# Fitting a nanobody to a charged, loop-rich site on an archaeal FeoA-like protein

A site made largely of loops and polar side chains is chemically awkward to bind. Its charged and hydrogen-bonding groups are already well served by water, and a binder that covers them must supply partners at least as good. This is the problem posed by the target here, an archaeal ferrous iron transporter FeoA-like domain-containing protein.

Target sequence: MKEKPIPLTQLPTNQRGKIISLDGGQGFKRRLRVMGIKEGQIIKIVTKQPFRGPITIAVFGCQMTLGRGMADKITVEVI

The binder is a 114-residue nanobody (VHH), numbered sequentially along its chain rather than by an antibody scheme.

Starting design: QVQLVESGGGLVQAEGSLRLSCLVSGDLDDDYLAGWYRQAPGKQREFVARITSEDNATYADSVRGRFTISKDNSKKTLYLQMGSLQPEDTAVYYCRLIAEGTYWGQGTQVTVSS

Predicted starting complex, target first:
């Protein structure tokens, strides 16, 4: 099936996505990769705070919270 | 618990227009991704357009400028307005909803004649 990836901010709550790309500088990418956020990894949206507040994701069973600006730079494929 | 029913398909001449509808029944959360996919004979199902609950729309390159996705929350209906139709747009069109679960409609045939 031919898909079109989306920004992480558009992945609905409780859905899983496969990370396709990280669109940021080297420091941004390195920090995320240390936390397990890298291309090919499966992540799940746990919660989204209202009024474009932070997004909590799960990776490897660990939860972390990202601001929407940061999450917009993470591109995923819905799985 | 969510069901999708497409309608509005049919036979249309090239350069014609058609509007597809997808009625959503059941309870739908405010955080969803809704869209249209299509499958031509002998090809893989492919993305056409999607719209977020906040009305952000995204299109496949092949339909951008010709197709418009929209929704009417009061009628719980997703639309695809198709303009400047070409024979290559001939396919079964499927409604898709991604929320807590992922749902597909049954499909509606669109046939574009020369």
């Amino acid at each position: 099936m031919k898909e079109k990836p989306i920004p992480l901010t558009q992945l609905p709550t409780n859905q899983r996505g496969k990370i396709i790309s990280l669109d940021g500088g080297q420091g941004f990418k390195r920090r995320l990769r240390v936390m397990g956020i890298k291309e090919g990894q499966i992540i799940k949206i746990v919660t989204k705070q209202p009024f474009r507040g932070p997004i909590t994701i799960a990776v490897f069973g660990c939860q972390m919270t990202l601001g929407r600006g940061m999450a917009d730079k993470i591109t995923v494929e819905v799985i | 618990q969510v069901q999708l029913v497409e309608s509005g398909g049919g036979l249309v001449q090239a350069e014609g227009s058609l509007r597809l509808s997808c009625l959503v029944s059941g309870d739908l959360d405010d955080d969803y991704l809704a869209g249209w996919y299509r499958q031509a004979p002998g090809k893989q199902r492919e993305f056409v357009a999607r719209i977020t609950s906040e009305d952000n729309a995204t299109y496949a390159d092949s339909v951008r400028g010709r197709f418009t996705i929209s929704k009417d929350n009061s009628k719980k209906t997703l639309y695809l307005q198709m303009g400047s139709l070409q024979p290559e747009d001939t396919a079964v069109y499927y409604c898709r909803l991604i929320a807590e679960g992922t749902y597909w409609g049954q499909g509606t045939q669109v046939t574009v004649s020369s």

All structures and changes in binding described here are computed, and none is measured.

In the starting complex, the target's N-terminal residues M1, K2, E3 and K4 lie along the nanobody framework, where binder R45 and F47 form backbone hydrogen bonds with K2. The binder's CDR2 meets target K4 to I6 and the helical Q10. CDR1 reaches P12, T13 and K48, while CDR3 touches E3, P12, N14, Q15 and V78. Each variant is made from, and compared with, the best design so far, called the baseline.

## 1. R50→Y

The R50→Y mutation in CDR2 seems to help predicted binding. The arginine hydrogen-bonds to the backbone of target K4 and P5 and rests against K4 and I6. Tyrosine gives up those bonds, stays against I6 and forms a hydrogen bond to target E3. A plausible reading is that a positive side chain is poorly placed beside the target's lysine, whereas a neutral ring can cover I6 without repulsion. Y50 enters the baseline.

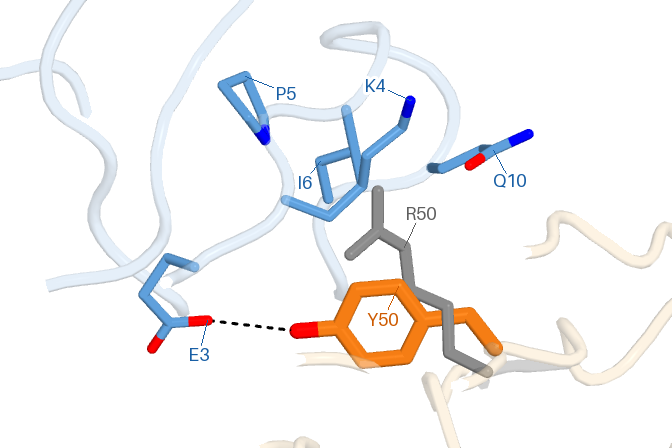
R50→Y near target E3, K4, P5, I6 and Q10, with the old side chain in gray, the new one in orange and the target's residues in blue. These views use one predicted model apiece and draw its polar contacts as dashes; the text counts only contacts that most of the models share.

## 2. T58→D and A99→S

With T58→D in CDR2 and A99→S in CDR3, the binder is predicted to bind the target more readily. The threonine only lies against target K4, whereas aspartate adds a salt bridge to it. Serine keeps the backbone hydrogen bond that alanine makes to target Q15.

Nearby, binder Y50 moves its hydrogen bond from E3 to Q10, and both Y50 and N56 settle against that glutamine. Binder E100 loses contact with N14, and T102 loses its bond to Q15. The new charge pair is an attractive explanation, but the two mutations are not tested separately. Both are carried forward.

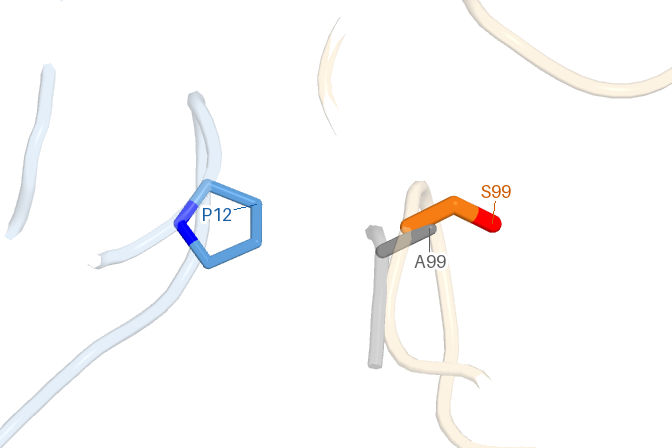
A99→S, shown with target P12.

## 3. D31→N

For D31→N in CDR1, the computed consequence for complex formation is a large loss. The aspartate lies against target P12 and K48, forms a salt bridge with K48, and hydrogen-bonds to both the side chain and the backbone of T13. Asparagine retains only the P12 contact and one bond to T13. Since the two residues are almost the same size, the loss points to the carboxylate, which can pair with the lysine while accepting hydrogen bonds. D31 stays.

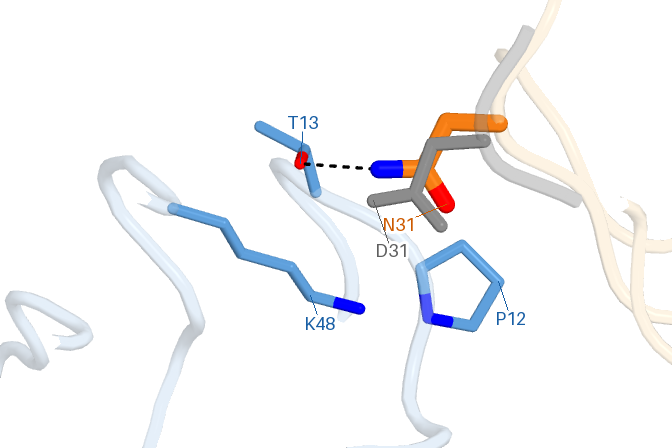
D31→N beside target P12, T13 and K48.

## 4. Y50→R

The Y50→R reversion appears to hurt modelled binding. Arginine recovers its bonds to the backbone of target K4 and P5, and the backbone of binder Y59 gains one to K4. However, the tyrosine's packing and hydrogen bond with Q10 disappear, as does the contact between binder N56 and Q10. Extra backbone bonds apparently do not repay that loss and the return of a positive charge beside K4. The baseline keeps Y50.

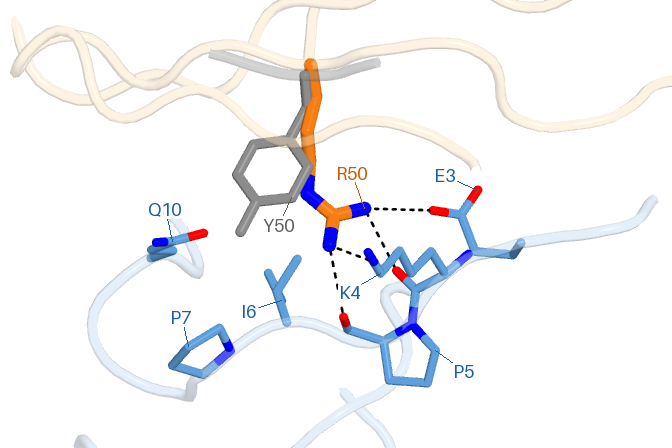
Y50→R among target E3, K4, P5, I6, P7 and Q10.

## 5. D31→Y

Carrying D31→Y, the binder is expected to bind far less readily. The variant has no reliably predicted arrangement on the target, so its contacts cannot be described. Tyrosine removes the charge that pairs with target K48 and puts a bulky ring where a short side chain bonds to T13. Either could contribute, although the asparagine result suggests that losing the carboxylate is costly enough. The mutation is discarded.

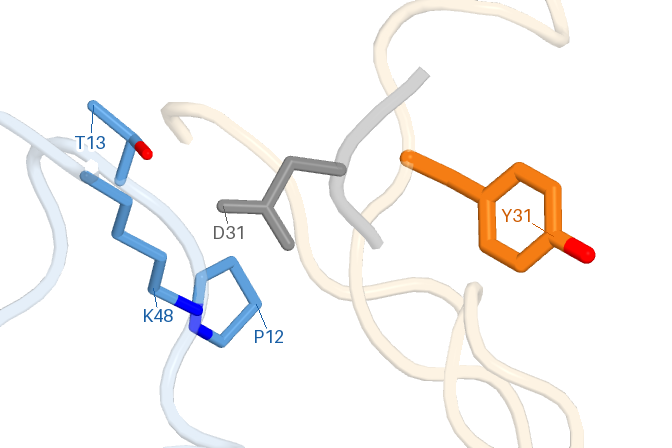
D31→Y, with the variant laid onto the baseline's pose near target P12, T13 and K48.

## 6. T52→L and S99→K

Together, T52→L in CDR2 and S99→K in CDR3 bring a large loss in predicted complex formation. Leucine rests on target Q10 as threonine does, while lysine loses the serine's backbone bond to Q15 and finds no stable partner.

The disturbance spreads: binder D31 no longer packs against K48, F47 against E3, or D58 against K4. New contacts from binder L33 to I6, N56 to Q10 and E100 to N14 do not compensate. The binder may be sitting slightly differently, but neither mutation can be singled out, and neither is kept.

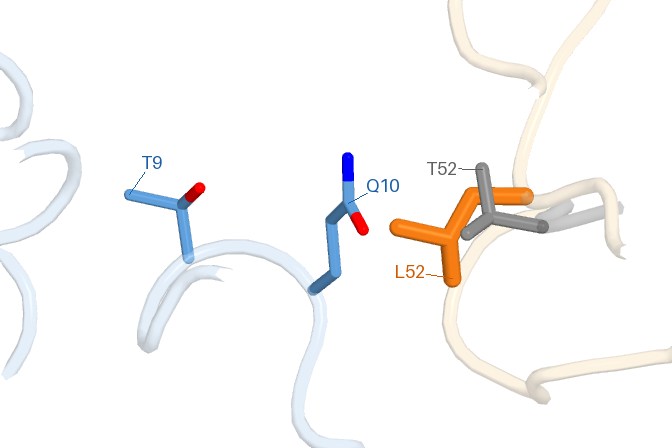
T52→L next to target T9 and Q10.

## 7. Y50→S and N56→T

The CDR2 pair Y50→S and N56→T seems to do little to predicted binding. Serine holds none of the tyrosine's contacts with target K4, I6 and Q10, and threonine only grazes Q10. Binder Y59 gains a backbone bond to K4, while F47 loses its contact with E3.

The contacts do not explain why so much can be lost at no clear cost. With the caveat that two residues change, the result suggests that avoiding arginine at position 50 matters more than having a ring there. The baseline is unchanged.

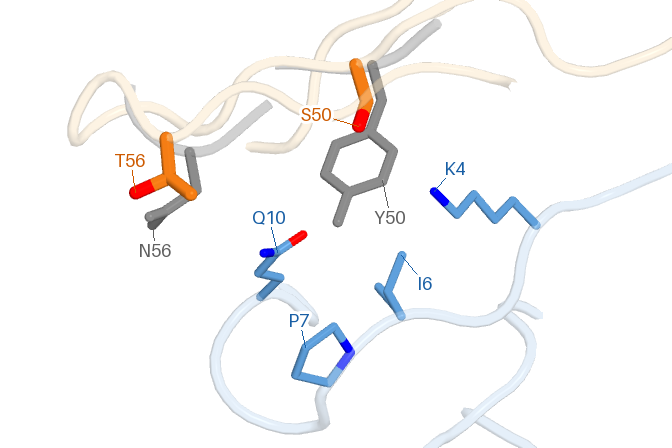
Y50→S and N56→T, shown with target K4, I6, P7 and Q10.

## 8. S99→T and E100→R

With S99→T and E100→R in CDR3, the binder is modelled to bind about as before. The backbone bond from position 99 to target Q15 goes, as does the glutamate's marginal contact with Q15, and neither new residue engages the target consistently. Tolerance of a charge reversal suggests that the side chain at 100 faces mostly solvent. The result also makes the lost Q15 bond an unlikely sole cause of the decline in variant 6. Neither mutation is adopted.

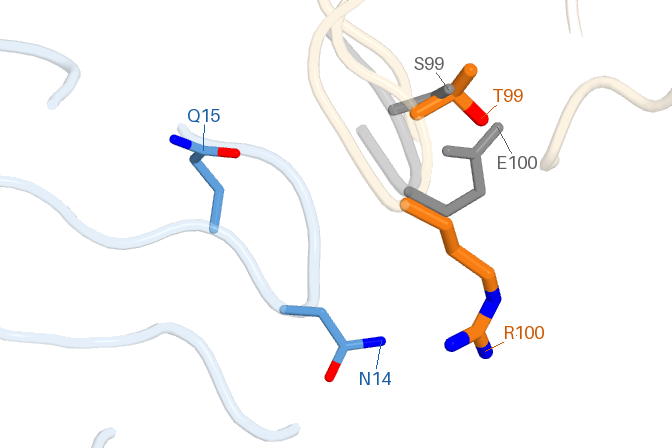
S99→T and E100→R near target N14 and Q15.

## 9. R96→Y

The predicted effect of R96→Y, at the base of CDR3, is a large loss of complex formation. The arginine forms a salt bridge with target E3, whereas the tyrosine variant yields no dependable model of the complex. A neutral, rigid ring cannot replace that charge pair, which may help hold the target's N-terminus against the framework. R96 is retained.

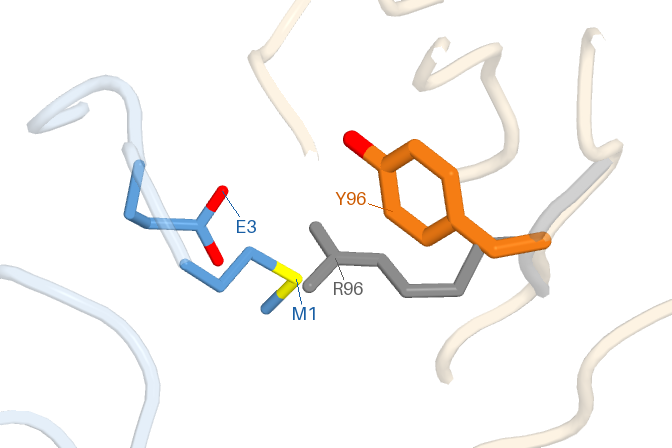
R96→Y, with the variant superimposed on the baseline's pose beside target M1 and E3.

## 10. Y59→W

The Y59→W mutation in CDR2 appears to make no difference to computed binding. Both residues only brush target K4, so the larger ring presumably has no additional target surface to cover. The baseline keeps its tyrosine.

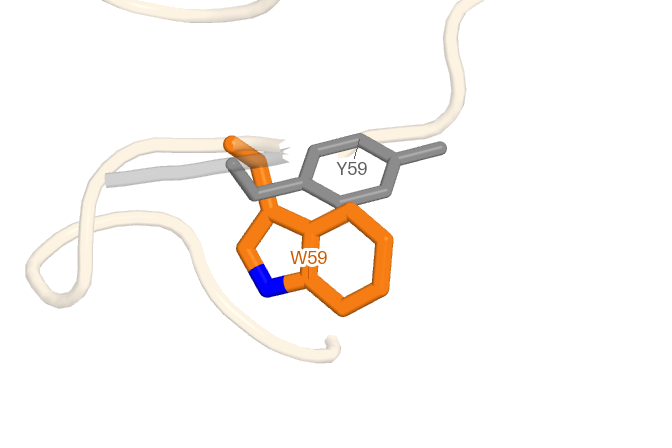
Y59→W, with no target residue close enough to be drawn.

## 11. D31→M and R96→K

Bearing D31→M and R96→K, the binder is predicted to bind far less readily, and it cannot be placed on the target with confidence. Methionine lacks the carboxylate that engages target T13 and K48, while lysine preserves the positive charge that serves E3. The earlier results at position 31 make methionine the stronger suspect, though this variant alone cannot divide the responsibility. Both mutations are dropped.

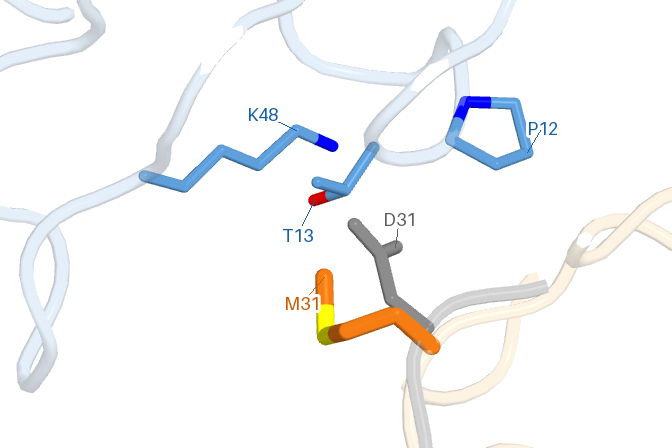
D31→M, with the variant laid onto the baseline's pose near target P12, T13 and K48.

## 12. I98→L

For I98→L in CDR3, the modelled consequence for complex formation is a gain. Both isomers pack against target P12, Q15 and V78, so the difference shows up in their neighbours. The backbones of binder E100 and G101 now hydrogen-bond to N14 and Q15 respectively, and T102 recovers its bond to Q15. Leucine branches one carbon further from the backbone than isoleucine, which may let the loop settle closer while still covering the same patch. L98 joins the baseline.

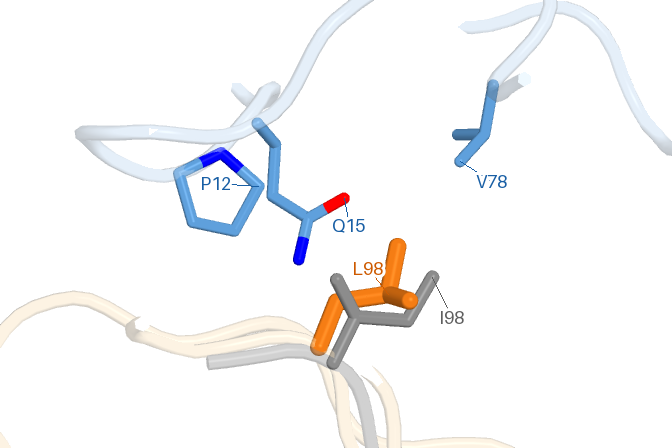
I98→L against target P12, Q15 and V78.

## 13. D58→S and S99→Q

The combination of D58→S and S99→Q seems to hurt predicted binding. Serine offers target K4 a hydrogen bond in place of the aspartate's salt bridge and packing, while glutamine preserves the backbone bond to Q15. Binder L33 gains contact with I6, and N56 leaves Q10. The decline agrees with variant 2 in suggesting that K4 prefers an acidic partner, but position 99 again changes at the same time. D58 and S99 remain.

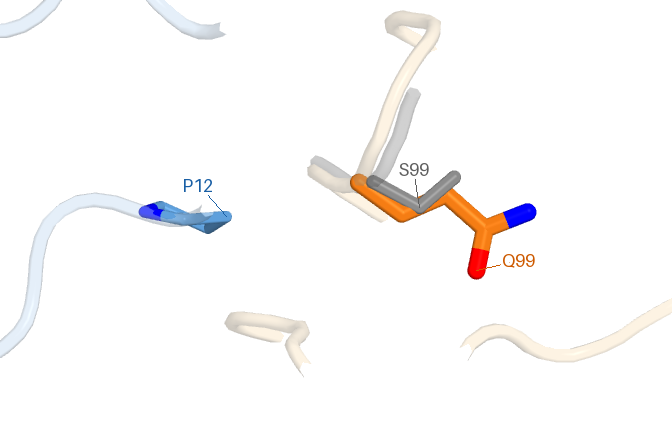
S99→Q, shown with target P12.

## 14. Y32→V

With Y32→V in CDR1, the binder is expected to bind less readily. Neither side chain more than skims target P12, so direct contact does not account for the result. Elsewhere, binder N56 loses Q10 and E100 loses its backbone bond to N14. The tyrosine may support the shape of the binding loops in a way that the smaller valine cannot. Y32 is kept.

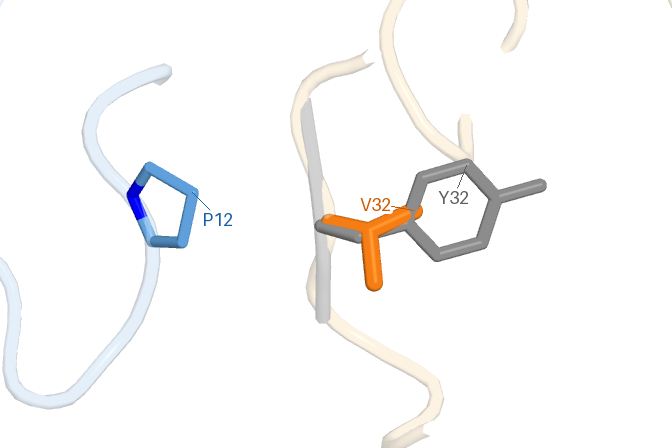
Y32→V near target P12.

## 15. L33→I

The computed result of L33→I in CDR1 is a loss in complex formation. Isoleucine still lies against target P12, but the contacts from binder N56 to Q10 and from E100 to N14 again disappear. As at position 98, two isomers with the same direct partners fare differently, perhaps because branching next to the backbone shifts the surrounding loops. The baseline retains L33.

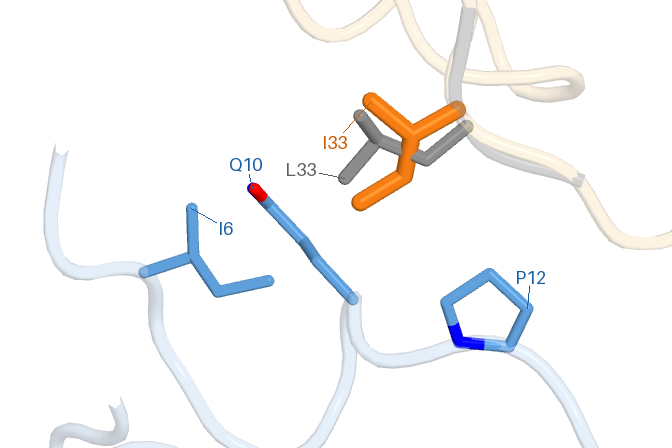
L33→I among target I6, Q10 and P12.

## 16. R96→K

On its own, R96→K appears to weaken predicted binding. Lysine keeps the salt bridge to target E3, and binder L33 gains a contact with I6, so the contacts offer no obvious cause. Arginine's broad, planar guanidinium group may hold the glutamate better than a single ammonium group does. The loss is milder than with tyrosine, as expected if charge supplies part of what is needed. It is also milder than in variant 11, which implicates D31→M there. R96 stays.

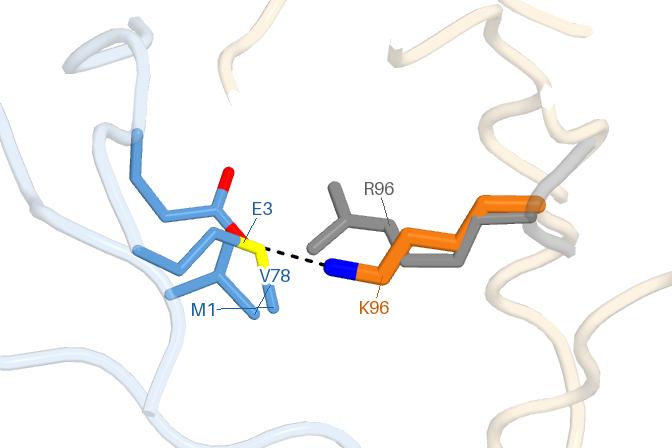
R96→K beside target M1, E3 and V78.

## The resulting design

The best design overall is variant 12, which carries R50→Y, T58→D, I98→L and A99→S. It is predicted to bind far better than the starting design, and its interface is modelled with confidence.

Final sequence: QVQLVESGGGLVQAEGSLRLSCLVSGDLDDDYLAGWYRQAPGKQREFVAYITSEDNADYADSVRGRFTISKDNSKKTLYLQMGSLQPEDTAVYYCRLLSEGTYWGQGTQVTVSS

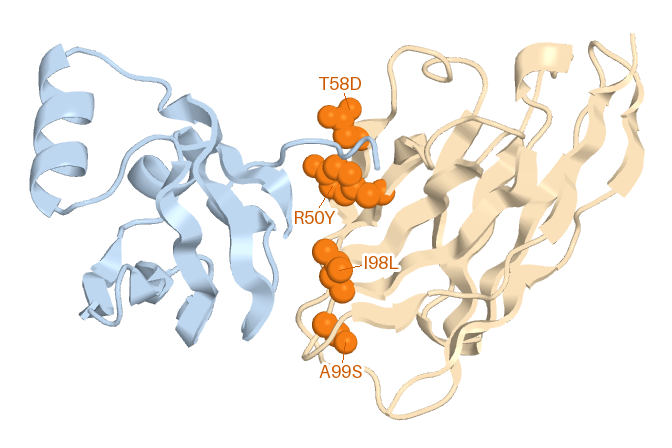
The whole final complex, with the target in pale blue, the binder in pale orange and the side chains that differ from the start as orange spheres.

## What this target asks of a binder

The predictions favor, above all, two well-matched charges: aspartate at binder position 31 for target T13 and K48, and arginine at 96 for target E3. Even the conservative replacements, asparagine and lysine, fare worse. Around target K4 they favor a neutral residue at 50, with tyrosine also reaching I6 and Q10, and probably an acid at 58. Binder R64 remains close to K4, a possible repulsion that is untested.

Against target P12, leucine is preferred to isoleucine at both 33 and 98, and L98 comes with additional CDR3 hydrogen bonds to N14 and Q15. Framework residues Y37, R45, E46, F47 and W104 hold the target's N-terminus in both the starting and final models, but are never varied.

The changes to avoid are removing the carboxylate at 31, replacing R96, placing arginine at 50, trading Y32 for valine, and combining L52 with K99. Tryptophan at 59, or threonine at 99 with arginine at 100, is tolerated but brings no predicted benefit.